# Designing an antibody Fv against a DUF2185 protein

The target was a DUF2185 domain-containing protein from Oscillospiraceae, possibly just one domain of it.

Target sequence: MAHFPFTERPDLLVLTCTHVLEGGDVKLVCHHFDDNTWEFMCGGEHTEEDAIVMSVGELCEMDASLNLLCDLPVGAAASRRSRQHAWQRGRISGEDFYPAADSRMH

Starting heavy (HC) and light (LC) chains, each numbered sequentially: VH: EVQLVESGGGLVQPGGSLRLSCAASGFTGKKPSSNWVRQAPGKGLEWVSWIIYTGRYTYYADSVKGRFTISRDNAKNSLSLQMNSLRDEDTAVYYCARDNVRRISDIRLVWGQGTTVTVSS VL: DIQMTQSPSSVSASVGDRVTITCRASQGIGILLAWYQQKPGKAPKFLIYAASKLDSGVPSRFSGSGSGTDFTLTISSLQPEDFATYYCLQGYTGNFTFGGGTKVEIK

Folding the sequences together gives this model.
Amino acid sequence: MAHFPFTERPDLLVLTCTHVLEGGDVKLVCHHFDDNTWEFMCGGEHTEEDAIVMSVGELCEMDASLNLLCDLPVGAAASRRSRQHAWQRGRISGEDFYPAADSRMH
Amino acid sequence: EVQLVESGGGLVQPGGSLRLSCAASGFTGKKPSSNWVRQAPGKGLEWVSWIIYTGRYTYYADSVKGRFTISRDNAKNSLSLQMNSLRDEDTAVYYCARDNVRRISDIRLVWGQGTTVTVSS
Amino acid sequence: DIQMTQSPSSVSASVGDRVTITCRASQGIGILLAWYQQKPGKAPKFLIYAASKLDSGVPSRFSGSGSGTDFTLTISSLQPEDFATYYCLQGYTGNFTFGGGTKVEIK
């Protein structure tokens, strides 16, 4: 197994979606404050029918660029336009992503 | 309503093989991960194996690794457990169980009624 | 793997009694613990998720509490239909782990 830089265990269960499992990019990652859980989502529209549980280690094997988020703090989120784009960190409020630290960007 | 029906249980000698099946009905739109859980006579529940909806990832309890193979056929809405090199301690009721997930803190299992496997000479 | 230690293994009780069942995880699992009820000859029935939240249709005499490593299921006033075996289940890692079970028997 490749190096797994998260402090979480590789077998920690996390939420993802069928779109990611079917080959879509992970575009939105949330590290939830209230229960300290993770979501790795395609960033598109979802219903409950799209929810998938798998281990964070397996997701990182599918997409090693997720390892760049190993230090994403509780309550933070990260978003990107595609797998070829850099992560932009921020937070989620409701359904909206709010970039952090780049208040000069509009 | 989701209904899960296990089949394929029976009497088998040690070292033998058996294939369990689980048929699902009433599913619409859901893409659940699926499990096998067993219960030896008079004993507690023991998780056996898990398969993700796509079939790409599988997990096994240490007690069955190398002997049991979980698989699924989504076109037929069916789940299977191939059990090889059976031992006396594999005697149990085997349940198929599917995840019903609303969020990570609310992962619940939907259970079938079970099928009995008896490993005895 | 995360070990789930459930106690007591059995309890004899009368209708109307308060029954308390505990479950201890070998590592912290936050609130990612469920409780199941199993009656003889039947598949397990889901009772509680997220340590404390009742499934719809579960009587209010059932309650759950705890976080981290120590969890409790309480039946505040035991009814005849509550004689069953109760299991905790951790949902934190992919190798799901049940507690050993607590059999609640009529005295």

Every structure and every effect on binding described here was predicted by computation rather than measured.

## The heavy-chain loops

The first mutant, HC Y57H in CDR-H2, weakened the modelled interaction. Tyrosine had rested against target M54, E58 and M62, whereas histidine reached only E58, with which it formed a hydrogen bond. HC I52 also left target L21. The reduced hydrophobic contact may have mattered in this background, despite new contacts from CDR-H3. The starting design remained the template, the best design so far and the basis for the next mutant.

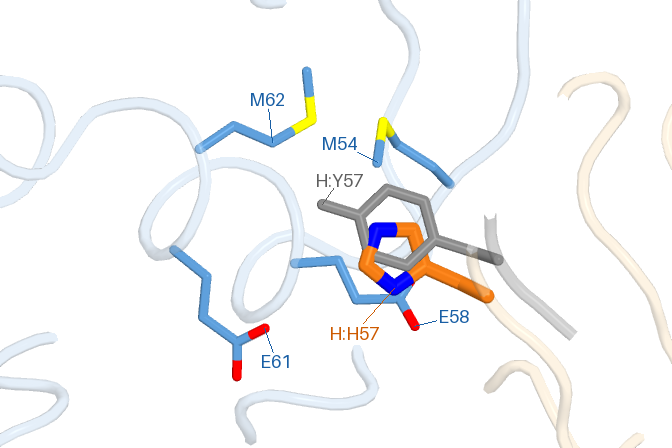
HC Y57H beside target M54, E58, E61 and M62, with the old side chain gray, the new one orange and target residues blue. These views use one predicted model apiece and draw its polar contacts as dashes; the text follows the consensus of the predictions, so the two can differ.

HC K31Q in CDR-H1 gave a predicted loss and was dropped. Lysine had formed a salt bridge with target E22, which neutral glutamine cannot do. This was a plausible cause, but the mutant could not be placed reliably on the target, so its contacts were unknown.

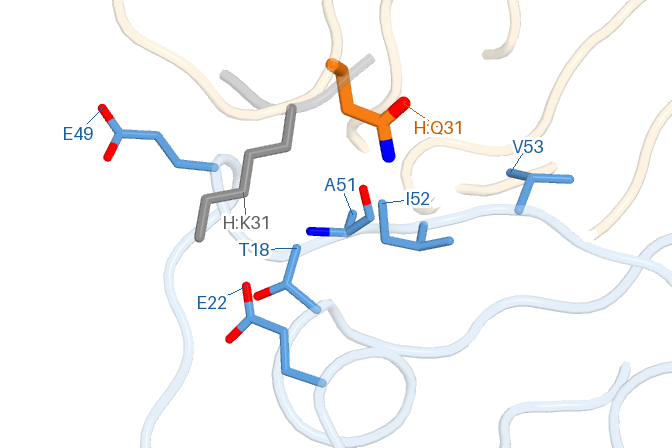
HC K31Q laid onto the template's pose, near target T18, E22, E49 and I52.

HC S105T in CDR-H3 produced a large predicted gain and became the template. Serine and threonine both only grazed target D35, while elsewhere HC K30 gained a hydrogen bond to the backbone of target E48. Threonine's branched side chain might have steadied the loop, but the local contacts did not explain so large an effect.

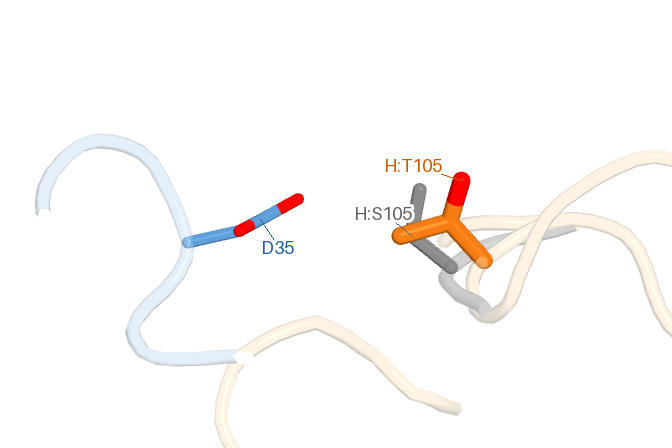
HC S105T beside target D35.

## CDR-L3 and the heavy chain along the target's strands

With HC S33N/LC T93V, the modelled interaction grew stronger, and both mutations entered the template. In CDR-H1, serine had scarcely reached target V53, whereas the longer asparagine hydrogen-bonded to that strand residue's backbone. In CDR-L3, valine lay against target R9 and D11 as threonine had. The new bond offered a possible explanation, but this mutant could not separate the two mutations.

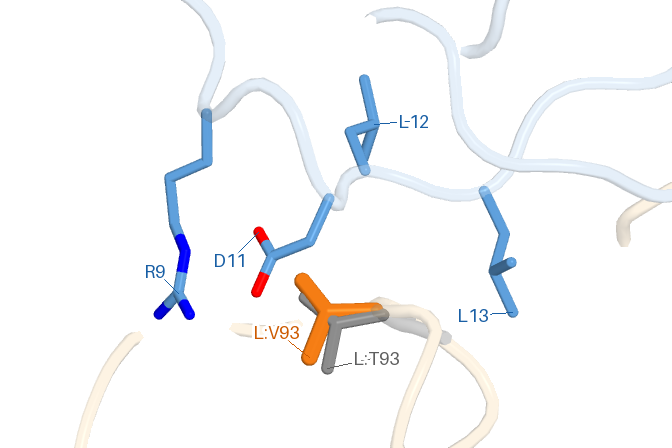
LC T93V with target R9, D11, L12 and L13.

LC G91Q/G94R in CDR-L3 brought a predicted gain and was carried forward. Position 91 still only brushed target L13, and position 94 kept its backbone hydrogen bond with target D11. Farther away, HC R102 gained a salt bridge with target E48, and HC Y57 lost a hydrogen bond to the backbone of target E58. Replacing flexible glycines may have stiffened the loop, and arginine may have suited the acidic surroundings, but neither mutation could be credited alone.

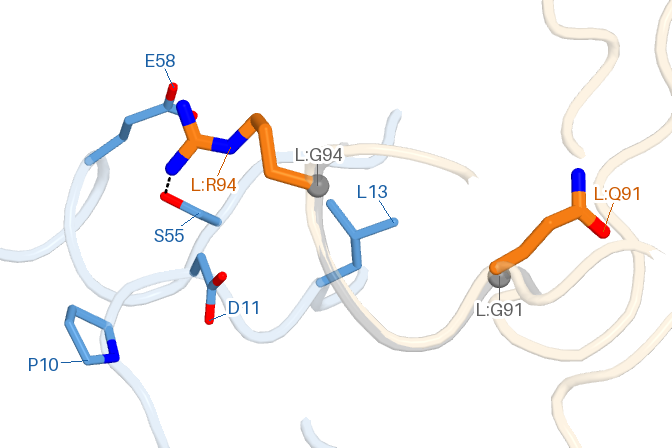
LC G91Q/G94R with target P10, D11, L13, S55 and E58.

HC R103S in CDR-H3 left predicted binding about the same and was not kept. Both side chains made only marginal contact with target L15, suggesting that the long, charged arginine contributed little there. HC I104 lost contact with target V53 at no evident cost.

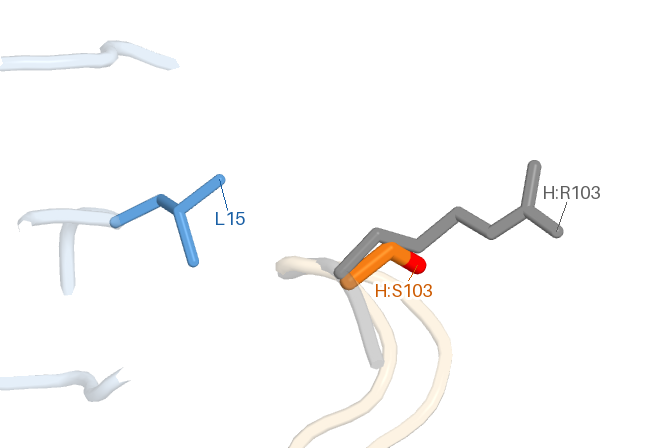
HC R103S beside target L15.

## Side chains of CDR-H2 and CDR-L3

HC W50F/Y53I in CDR-H2 made no clear difference to the modelled interaction, so the template stood. Tryptophan had only skimmed target V53 and E58, and phenylalanine found no lasting contact. Isoleucine preserved tyrosine's packing against target L21 and I52 but gave up its hydrogen bonds to E22 and the T18 backbone. New contacts, including a salt bridge from HC R56 to target E61, may have compensated.

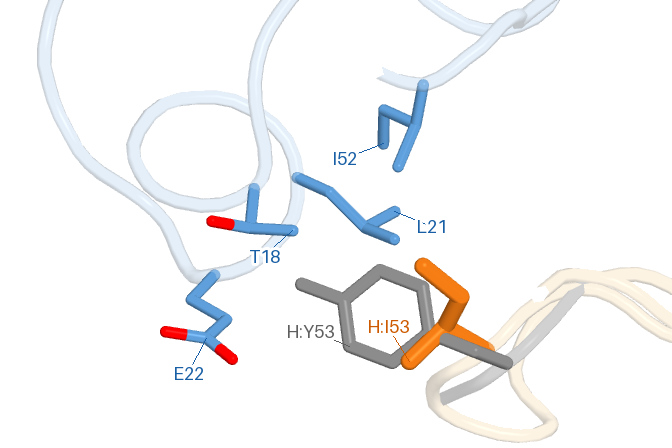
HC Y53I with target T18, L21, E22 and I52.

The reversion LC V93T was predicted to be neutral and was not adopted. Valine and threonine, which are similar in shape, both sat against target R9 and D11, so the choice of methyl or hydroxyl seemed unimportant. HC I104 again slipped away from target V53.

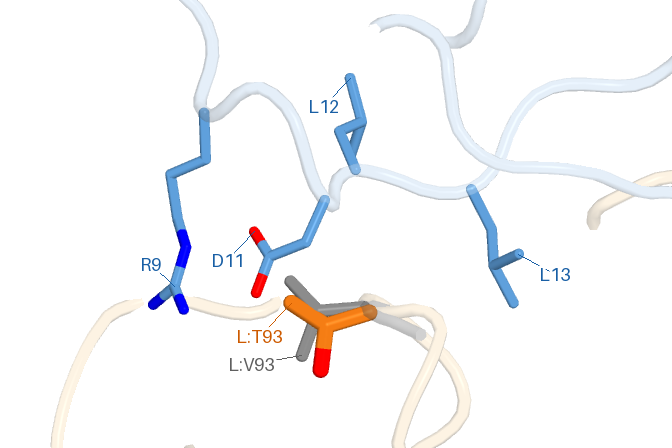
LC V93T with target R9, D11, L12 and L13.

HC Y53F brought neither a predicted gain nor a loss, and tyrosine stayed. Without the hydroxyl, the ring lost its hydrogen bonds to target T18 and E22 and touched only L21. Together with the isoleucine mutant, this suggested that those bonds added little, perhaps because water could satisfy the same groups.

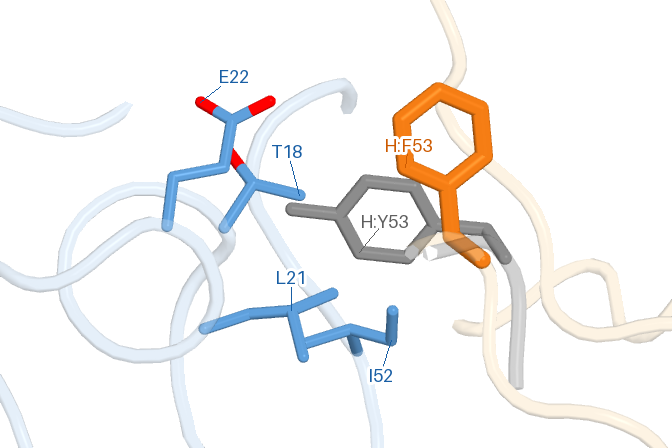
HC Y53F with target T18, L21, E22 and I52.

The modelled interaction held steady with HC Y57K, which was not retained. In this template, tyrosine contacted target M54, E58 and E61 and hydrogen-bonded to E61. Lysine instead formed a salt bridge with E58 on that acidic helix, while HC R56 gained a hydrogen bond to the backbone of target L21. These polar contacts may have offset the loss of the ring.

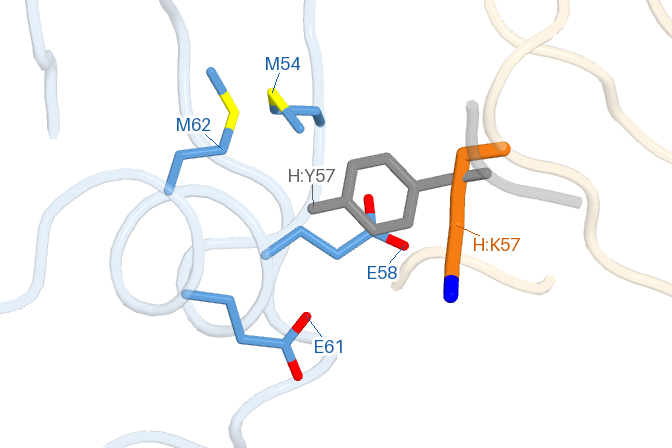
HC Y57K with target M54, E58, E61 and M62.

HC T54N/LC V93T roughly matched the template in predicted binding and did not replace it. In CDR-H2, threonine had made no stable contact and asparagine only just reached target L21, probably too lightly to matter. LC position 93 kept its partners. Elsewhere, LC L32 met target T37, and HC Y57 lost its hydrogen bond to target E61.

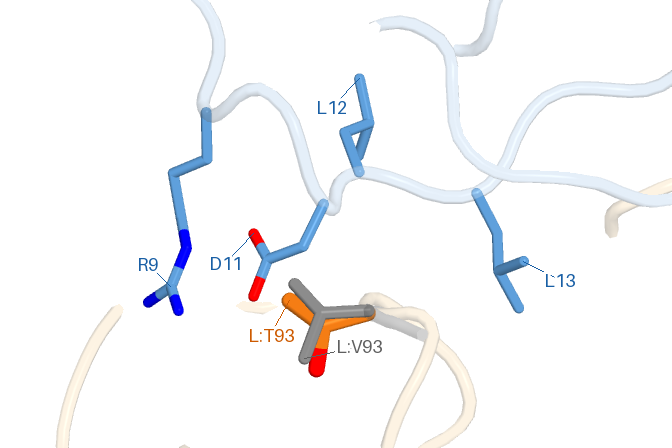
LC V93T beside target R9, D11, L12 and L13.

LC Y92F/R94T had essentially no predicted effect and was set aside. Phenylalanine covered target L12 as tyrosine had, and the backbone hydrogen bonds to target L13 and D11 survived. Threonine added packing against target D11 and S55, HC Y59 gained a hydrogen bond to S55, and HC Y57 lost its bond to target E61. Pairing through the backbone probably helped CDR-L3 tolerate different side chains, even without arginine's charge.

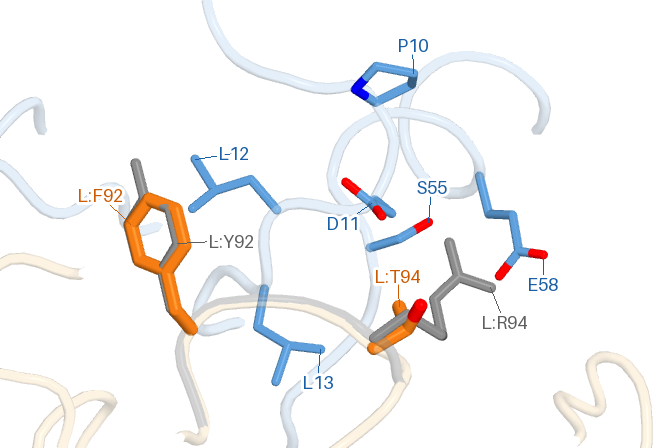
LC Y92F/R94T with target D11, L12, L13 and S55.

## Around target L12 and L13

HC I104Y/LC Y92H made the modelled interaction weaker and was discarded. Isoleucine in CDR-H3 had nestled against target L13, V14, T37 and V53, and tyrosine kept all but V53. Histidine preserved the packing on target L12 and the backbone bond to L13. The V53 contact had disappeared harmlessly before, so its loss was not a sufficient explanation. Tyrosine's bulk or histidine's polarity might have suited this largely hydrophobic surface poorly, but neither was tested alone.

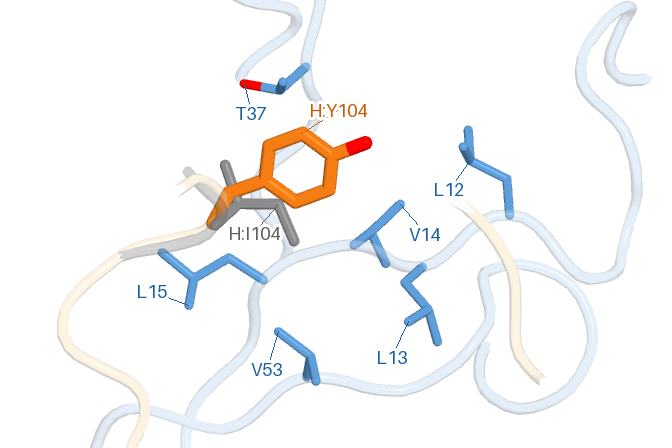
HC I104Y with target L13, V14, T37 and V53.

For LC Y92F/V93T, predicted binding was about level, and the template was unchanged. Both positions kept their contacts with target R9, D11, L12 and L13, although HC I104 lost target V53. The hydroxyl of LC Y92 again appeared dispensable.

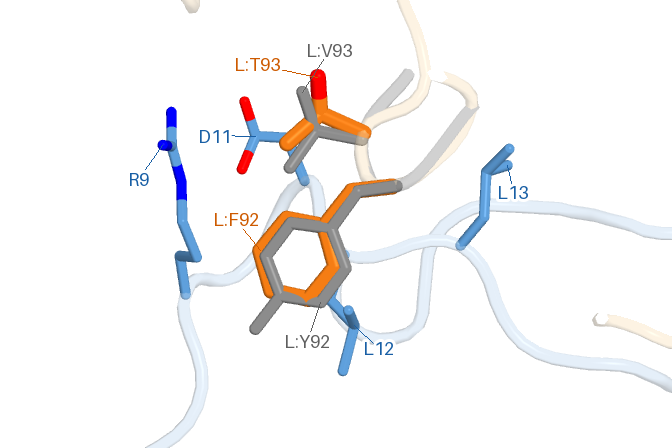
LC Y92F/V93T with target R9, D11, L12 and L13.

## Around target V53 and the acidic helix

HC Y57H, now made on the current template, left the modelled interaction much as it was and was not kept. Histidine touched and hydrogen-bonded to target E58, giving up tyrosine's contacts with M54 and E61. As with lysine, HC R56 gained a bond to the backbone of target L21, which may have compensated. The contrast with the first mutant suggested that the cost depended on the surrounding sequence.

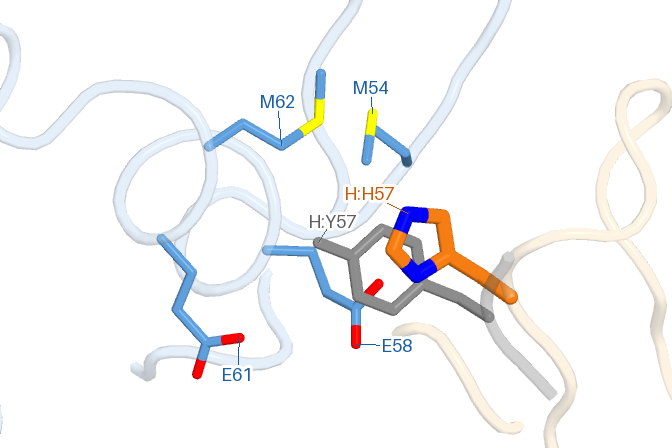
HC Y57H with target M54, E58, E61 and M62.

The double reversion HC N33S/LC V93T caused no appreciable predicted change, so the template stayed. Serine lost asparagine's packing on target I52 and its bond to the V53 backbone, while LC position 93 kept its contacts. HC R56 and LC L32 picked up contacts with target M62 and T37, respectively. A pair that had earlier given a predicted gain thus seemed unnecessary in this background.

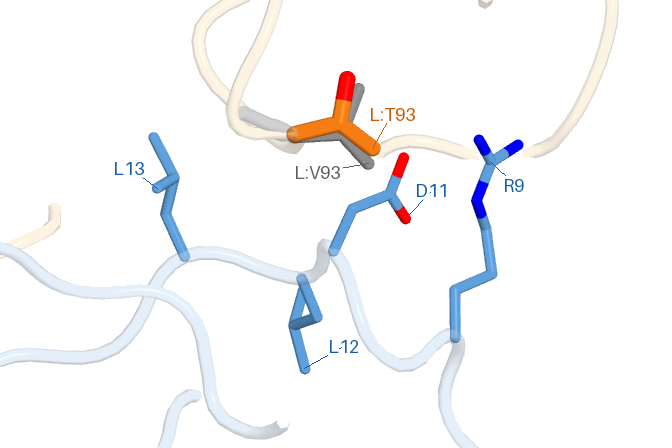
LC V93T near target R9, D11, L12 and L13.

## The whole interface

The best design combined HC S33N/S105T with LC G91Q/T93V/G94R. It showed a large predicted gain over the start, and its interface was modelled with confidence.

Final sequences: VH: EVQLVESGGGLVQPGGSLRLSCAASGFTGKKPNSNWVRQAPGKGLEWVSWIIYTGRYTYYADSVKGRFTISRDNAKNSLSLQMNSLRDEDTAVYYCARDNVRRITDIRLVWGQGTTVTVSS VL: DIQMTQSPSSVSASVGDRVTITCRASQGIGILLAWYQQKPGKAPKFLIYAASKLDSGVPSRFSGSGSGTDFTLTISSLQPEDFATYYCLQQYVRNFTFGGGTKVEIK

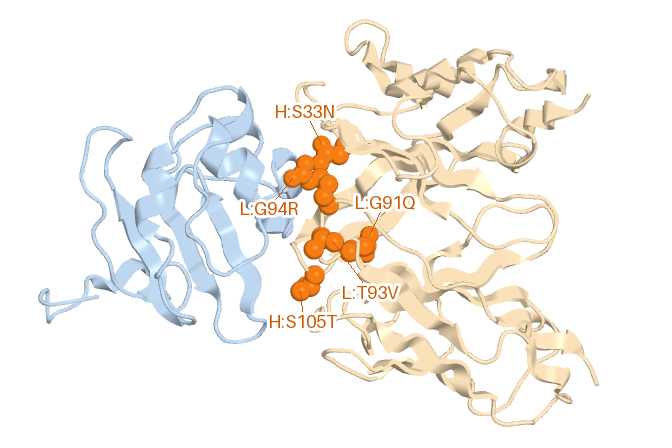
The final complex, with the target pale blue, the binder pale orange and side chains that differ from the start as orange spheres.

The predictions favored a binder that covered the target's strands with hydrophobic side chains: HC V101, I104 and I107 around target V53, HC I52 on target M54, and LC F96 on target L13. Threonine at HC 105, beside target D35, gave the clearest predicted gain from a single mutation. In CDR-L3, the favored designs paired the backbones of LC 92 and 94 with target L13 and D11, with tyrosine or phenylalanine at 92 and valine or threonine at 93. The target's glutamates were met by basic or hydrogen-bonding side chains: HC K31 at E22, HC R102 at E48, and HC Y57 and Y59 at E61 and E58.

HC 53 accepted other hydrophobic residues, and HC 57 accepted lysine or histidine in the final background, though tyrosine was the safer choice. The predictions argued against replacing HC K31 with glutamine, restoring both glycines at LC 91 and 94, or combining tyrosine at HC 104 with histidine at LC 92.